# Mutating a nanobody against a bacterial DUF6855 protein

The starting design is a 125-residue nanobody with no well-defined position on its target, a bacterial DUF6855 domain-containing protein. All structures and binding outcomes here are computed, and none comes from an assay.

Target sequence: MARPKTAAKPPKSHSVTYGSGTPDDPWILKTPTLTSDYQAWRDESASPPALVVQVGTTKLSYQLRCVDDLAAMLKAHGDWVPLGTSDEGKPTADGTVEAWARSPKNPVKGYYGLRKGYRGRFANYVPPVLELLGLVELEHQPRNNRVRLAPKGDR

Starting design: QVQLVESGGGVVQTGDSLMLSCTVSGHTSNAVNYGWFRQTPRKQREFVAAIRRSDDLEIYGNSVKGRFTVSRDNAKNMVYLRMNSLKPEDTAVYFCAVLTRGGLPPFVPENYDYWGQGTQVTVSS

This is the structural model for those sequences.
Amino acid sequence: MARPKTAAKPPKSHSVTYGSGTPDDPWILKTPTLTSDYQAWRDESASPPALVVQVGTTKLSYQLRCVDDLAAMLKAHGDWVPLGTSDEGKPTADGTVEAWARSPKNPVKGYYGLRKGYRGRFANYVPPVLELLGLVELEHQPRNNRVRLAPKGDR
Amino acid sequence: QVQLVESGGGVVQTGDSLMLSCTVSGHTSNAVNYGWFRQTPRKQREFVAAIRRSDDLEIYGNSVKGRFTVSRDNAKNMVYLRMNSLKPEDTAVYFCAVLTRGGLPPFVPENYDYWGQGTQVTVSS
């Protein structure tokens, strides 16, 4: 763990709202750069169960297991991972969260995203959910943000 | 070990503001989150707000969003809860707490390792 978490450039601490994570009481989150608000909730009735993301009028959907699977990948990696956010079908660098989230080697063997045309941008919308849940540390710089598993405390 | 002492509670009227303080002492280098919770006699402790030590991420319960502000002063080892637009439903004993284990949700009271004794806030109608 050679690089410290950087808080450079956010004009002040950011805030998020804990809700139940349902459509009627969604999580209210900001993208990693803190420039856009969005909502997220769980849809346990979907097949497979989904993490739904609402950005303005656009709705995205990811397999809900992505929350646990991303945490497990970060644990196995053991260090910071760059986000690498990219739209579906656009390139993203190897070794990024975005690349992993569409890799044939991840636990779902491809895109976690569930809606064709809207399967990308995983690294923009999913890491802040893990941050809310206390599972990760997430950088909040204007660009080139990274994420890692939150360090364990004593014990 | 970590010790926490809350202060600033009292009796106020609906619509008033109040600021709670929490003095945190002892081995604070392991702190991950500082949290505020509240409790009435017949209910489980309700999450109010938390602030993450590493980057000051603020997390609010839905019932207090927009009315309460959590903050801290690292140099003084103080955590604050400013409560605006108080309602009778905010009447409770307010506790501050420290979570020292990473990877745990900060809105679950069972995840917090050290707790203050609490301070009573009573909001009259």

Numbering is sequential along each chain and follows no antibody scheme. Each design is made from, and compared with, the best so far, called the working design.

## 1. I59H

Introducing I59H is predicted to lower binding. The mutation replaces a hydrophobic, branched side chain in CDR2 with a more polar ring. Neither version has a reliable placement on the target, so contacts cannot explain the loss.

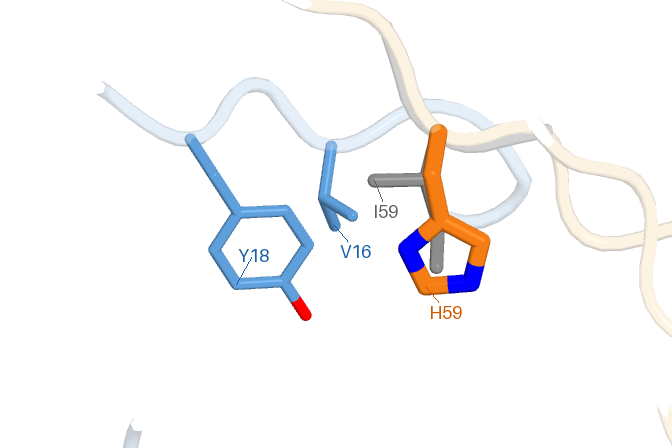
I59H near target Val16 and Tyr18, with the old binder laid onto the new pose; close-ups show old side chains in gray, new ones in orange and target residues in blue. Only one of the repeated predictions is pictured each time, with dashes for its possible hydrogen bonds; the text counts only contacts that most of the models share.

## 2. P105M

Here the binder carries P105M and underperforms the starting design in predicted binding. Methionine removes proline's restraint on the CDR3 backbone, but with both poses uncertain, the cause remains open. The starting design stays.

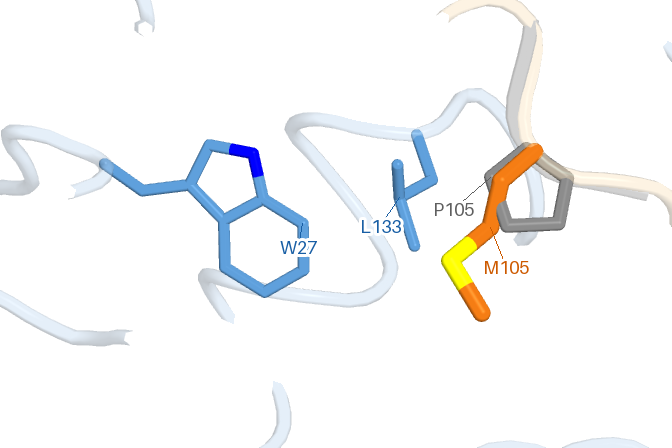
P105M near target Trp27 and Leu133, with the old binder laid onto the new pose.

## 3. D55N+D56N+G102S

One would expect D55N+D56N+G102S to bind far more tightly than the starting design. A defined pose appears. In CDR2, Asn55 hydrogen-bonds to target Glu131, and Asn56 grazes target His14. In CDR3, Ser102 rests against target Ala150 and Lys152 and hydrogen-bonds to the backbone of Pro151.

Removing two negative charges may ease the approach to Glu131, while serine supplies a hydroxyl that glycine lacks. These contributions cannot be separated, and all three mutations enter the working design.

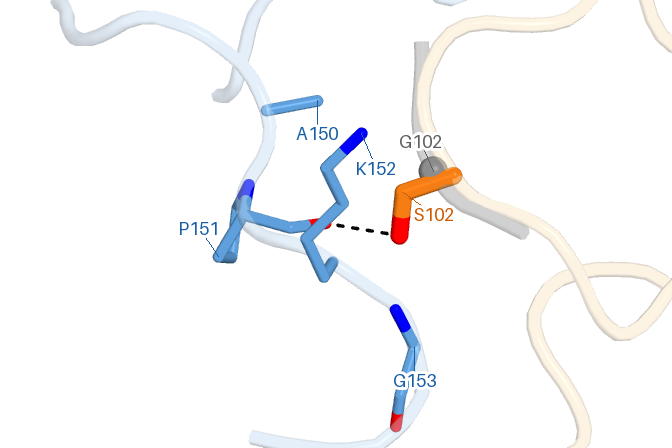
G102S beside target Ala150, Pro151, Lys152 and Gly153.

## 4. T100K+P106A+F107L

Introducing T100K+P106A+F107L sharply lowers predicted binding, and the pose becomes uncertain. Previously, binder Phe107 lies against target Tyr18 and Leu133, while Thr100 only brushes target Gly153 and Pro106 skims target Leu132 to Gly134. Losing the aromatic ring, loosening CDR3 or adding a charge could each contribute.

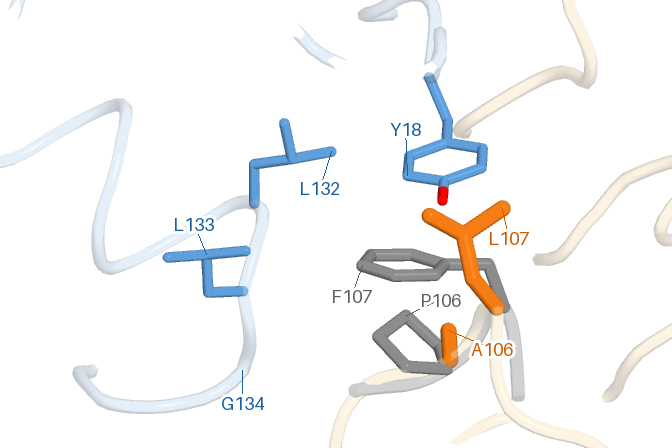
F107L and P106A near target Tyr18 and Leu132 to Gly134, with the variant laid onto the earlier pose.

## 5. L57Y

With L57Y, the binder falls far behind the working design in modelled binding. Leu57 in CDR2 sits against target His14, Val16 and Glu131. Tyrosine keeps these neighbours and also reaches target Leu132, hydrogen-bonding to its backbone, but binder Lys65 loses contact with target Ile28. The larger ring may shift the binder at a cost the new bond cannot repay.

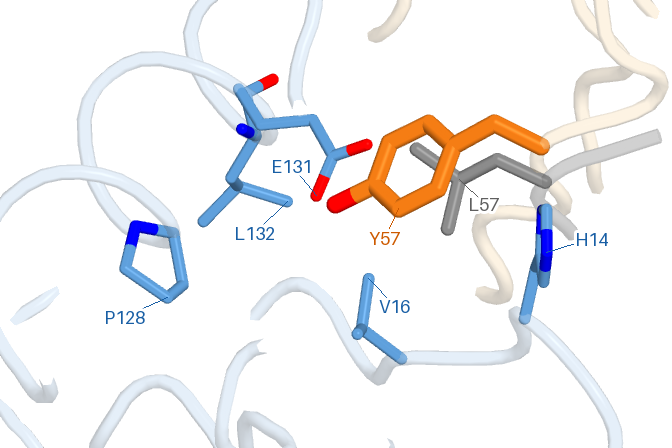
L57Y among target His14, Val16, Pro128, Glu131 and Leu132.

## 6. N30E+N56S+L104G

The N30E+N56S+L104G variant is expected to bind much more weakly than the working design. In CDR1, residue 30 keeps a faint contact with target Gly153 and loses one with Asp154. Binder residue 56 still grazes target His14, and residue 104 still grazes target Leu133 and Gly134. Binder Lys65 again leaves target Ile28.

These modest differences hardly explain so large a drop. Added negative charge or a more flexible CDR3 are possible causes.

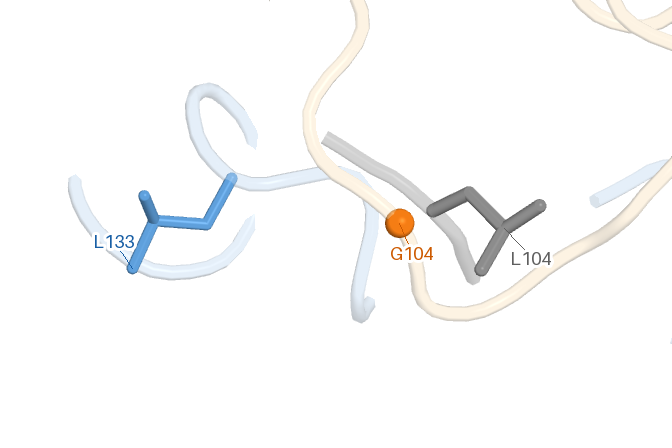
L104G beside target Leu133.

## 7. R52K+S102R+P109A

Introducing R52K+S102R+P109A leaves predicted binding about the same. In CDR2, Arg52 hydrogen-bonds to the backbone of target Glu131. Lys52 instead bonds to the backbone of target Val136 and forms a salt bridge with Glu137, which also gains a hydrogen bond from binder Ser54.

In CDR3, Arg102 lies against target Pro151 and Lys152 without serine's hydrogen bond, and residue 109 has no lasting contact in either form. Gains and losses may cancel. The working design is unchanged.

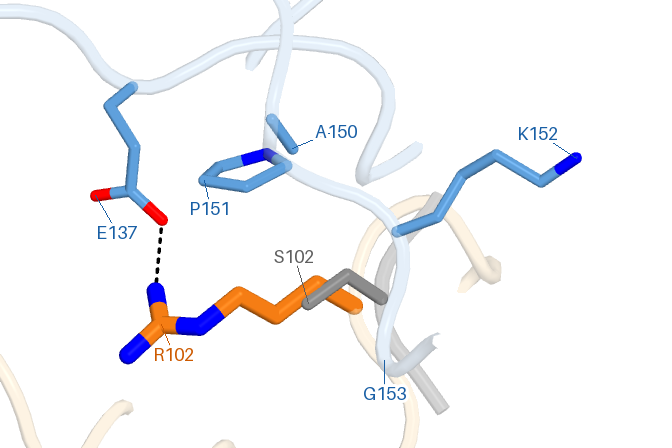
S102R near target Glu137 and Ala150 to Gly153.

## 8. N55L+L57F+P105S

This binder carries N55L+L57F+P105S and greatly underperforms the working design in computed binding. It has no dependable pose. Leucine's side chain cannot reproduce the hydrogen bond from binder Asn55 to target Glu131, and phenylalanine adds bulk where Leu57 meets target His14, Val16 and Glu131. Serine replaces a proline that only lightly touches target Leu133. Any of these could matter.

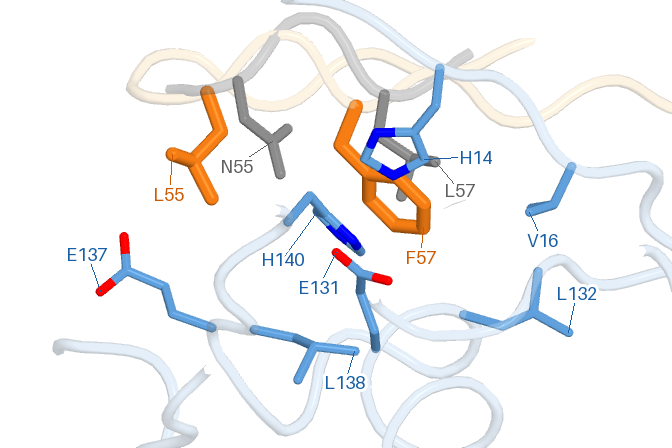
L57F and N55L with target residues including His14, Val16, Glu131 and Glu137.

## 9. R52D+S102R+G103F

One would expect R52D+S102R+G103F to bind far more weakly than the working design. Its placement is unresolved, so only the old contacts offer clues. Aspartate replaces the arginine that bonds to the backbone of target Glu131, putting a negative charge near an acidic patch. Arg102 removes the serine that bonds to target Pro151.

Binder Gly103 makes a main-chain hydrogen bond with target Gly134, a close approach that phenylalanine might obstruct. No single mutation can be blamed.

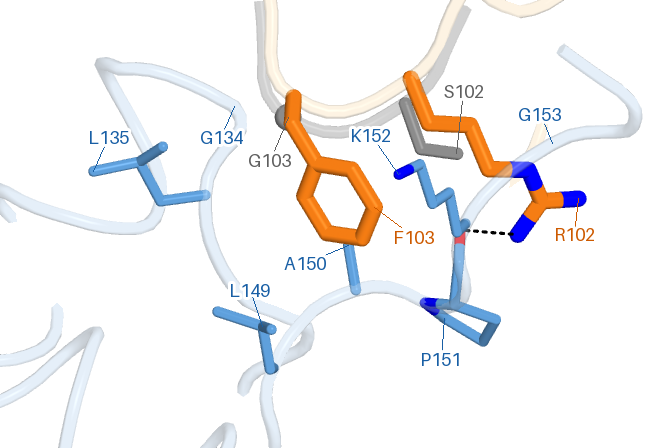
G103F and S102R near target Gly134, Leu135 and Leu149 to Gly153.

## 10. P109A

Introducing P109A alone leaves predicted binding essentially intact. Neither proline nor alanine at this CDR3 position makes a persistent contact with the target, which fits the neutral outcome. The mutation is not kept.

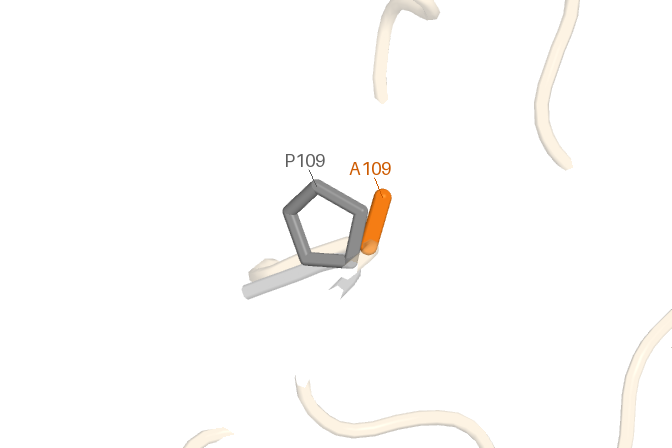
P109A, with no target residue close enough to be drawn.

## 11. F107T

Carrying F107T, the binder underperforms the working design in modelled binding. Phe107 in CDR3 spans target Tyr18 and Leu133, whereas threonine reaches only Tyr18. Binder Ser102 also loses its contact with target Lys152. A small polar side chain seems a poor substitute for a ring that bridges two hydrophobic surfaces.

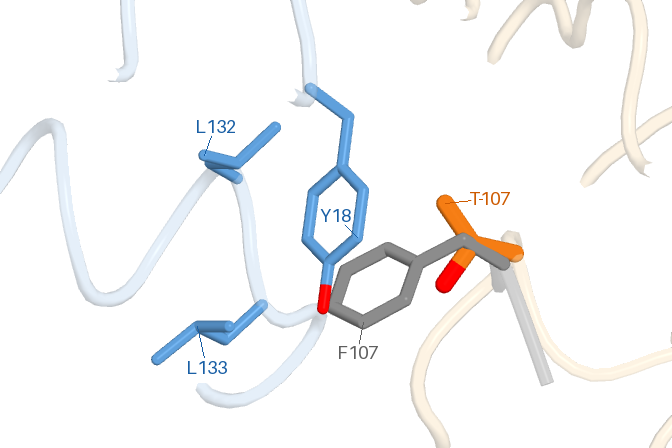
F107T beside target Tyr18, Leu132 and Leu133.

## 12. L57V

The L57V variant is expected to bind much more weakly than the working design, and it no longer settles into a clear pose. Valine is shorter than leucine and branches closer to the backbone, so it may fail to fill the space against target His14, Val16 and Glu131. Together with L57Y, this suggests a site that is selective about size and shape.

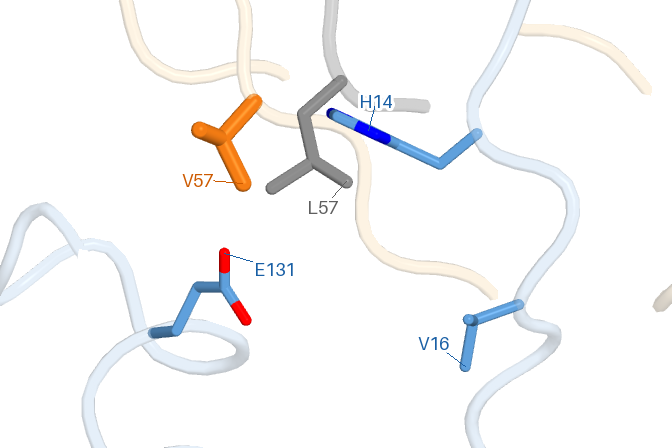
L57V near target His14, Val16 and Glu131.

## 13. E58Q

Introducing E58Q has little effect on predicted binding. Both residues at this CDR2 position lie against target Ser15 and form main-chain hydrogen bonds with His14 and Val16. Such bonds need no particular side-chain charge, which may explain why the neutral amide is tolerated. The working design retains Glu58.

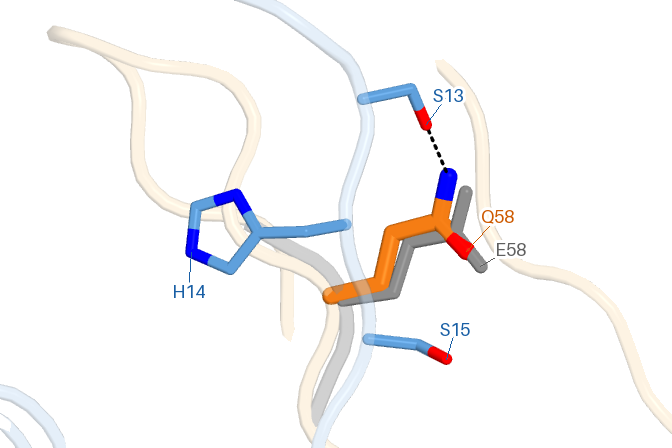
E58Q alongside target Ser13, His14 and Ser15.

## 14. R52K

Here the binder carries R52K alone and outperforms the working design in predicted binding. As in design 7, it trades a hydrogen bond to the backbone of target Glu131 for one to the backbone of Val136 and a salt bridge with Glu137. Binder Ser54 also bonds to Glu137.

Lysine keeps the positive charge and apparently places it better. Since P109A alone is neutral, S102R probably offsets this benefit in design 7. R52K joins the working design.

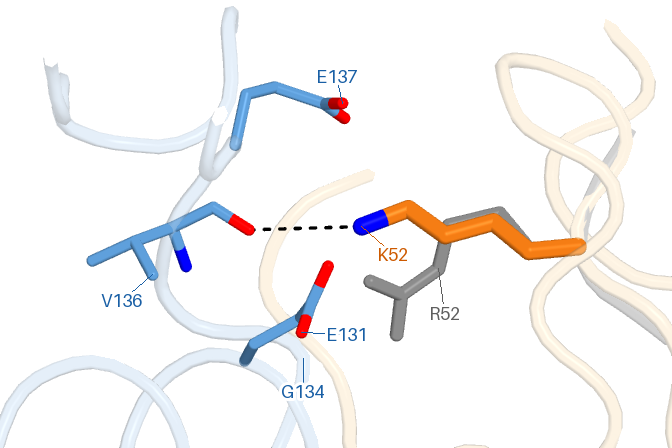
R52K among target Glu131, Gly134, Val136 and Glu137.

## 15. K52R+L57F+P105A

One would expect K52R+L57F+P105A to bind far more weakly than the working design. The restored arginine merely brushes target Glu137 and Ala150, losing lysine's salt bridge and hydrogen bond. Phe57 keeps leucine's neighbours, but binder Asn55 loses its bond to target Glu131.

New contacts do not compensate. Binder Ala105 makes a main-chain hydrogen bond with target Leu133 in place of proline's packing, Arg53 forms a salt bridge with target Asp154, and Asn62 bonds to the backbone of target Tyr18. Undoing R52K likely explains part of the loss, and bulk at position 57 may add to it.

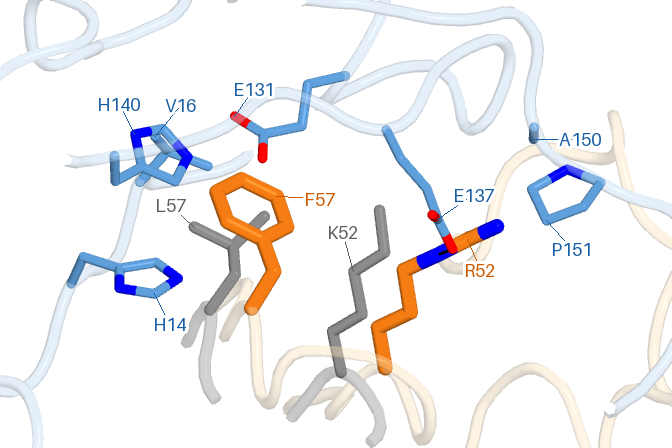
L57F and K52R with target residues including His14, Val16, Glu131, Glu137 and Ala150.

## 16. E58I

Introducing E58I raises predicted binding. Isoleucine gives up the hydrogen bond that Glu58 makes to target Ser13 in the current working design, but preserves the contact with Ser15 and the main-chain bonds to His14 and Val16. Binder Asn56 now rests on target Ser13 and Ile59 on target Tyr18, while Pro105 loses its packing against target Leu133.

Isoleucine favors an extended backbone and may steady this strand-like pairing. The neutral E58Q outcome suggests that removing the charge is not enough. E58I is kept.

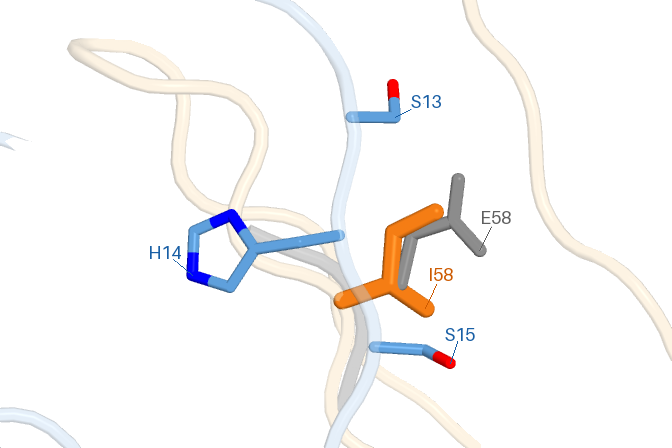
E58I alongside target Ser13, His14 and Ser15.

## The best design and what the target wants

The best design carries R52K+D55N+D56N+E58I+G102S. It has a confidently modelled interface and is predicted to bind far better than the start.

Final sequence: QVQLVESGGGVVQTGDSLMLSCTVSGHTSNAVNYGWFRQTPRKQREFVAAIKRSNNLIIYGNSVKGRFTVSRDNAKNMVYLRMNSLKPEDTAVYFCAVLTRSGLPPFVPENYDYWGQGTQVTVSS

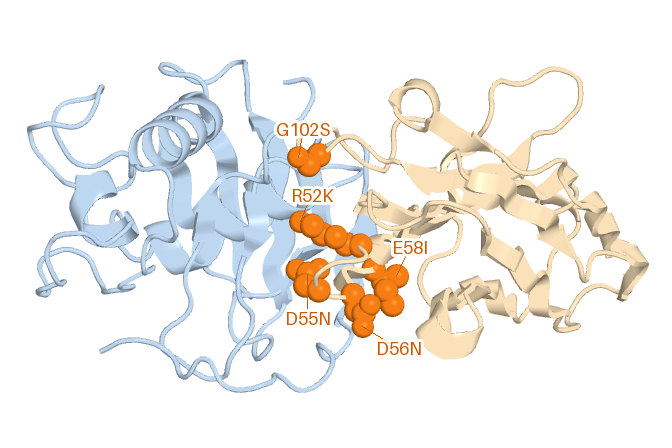
The whole final complex, with the target in pale blue, the binder in pale orange and side chains that differ from the start as orange spheres.

The predictions favor a binder that pairs its backbone with the target strand from His14 to Tyr18, here through Ile58, Tyr60 and Asn62. A β-branched hydrophobic side chain suits position 58. Binder Phe47, Ile59 and Phe107 gather around target Tyr18, and a large aromatic residue at 107 also reaches target Leu132 and Leu133. At binder position 57, leucine fares better than every alternative tried.

Against the target's acidic Glu131 and Glu137, the favored arrangement is lysine at 52 with neutral hydrogen-bond donors at 54 and 55. Binder Asn56, Ser102 and Gly103 bond to the target backbone at Pro11, Pro151 and Gly134, respectively, although the benefit of Asn55, Asn56 and Ser102 is seen only as a group.

The predictions argue against tyrosine or valine at 57, threonine at 107 and a return to arginine at 52. With less certainty, because these come only in combinations, they also discourage a negative charge at 52 and bulky side chains at 102 or 103.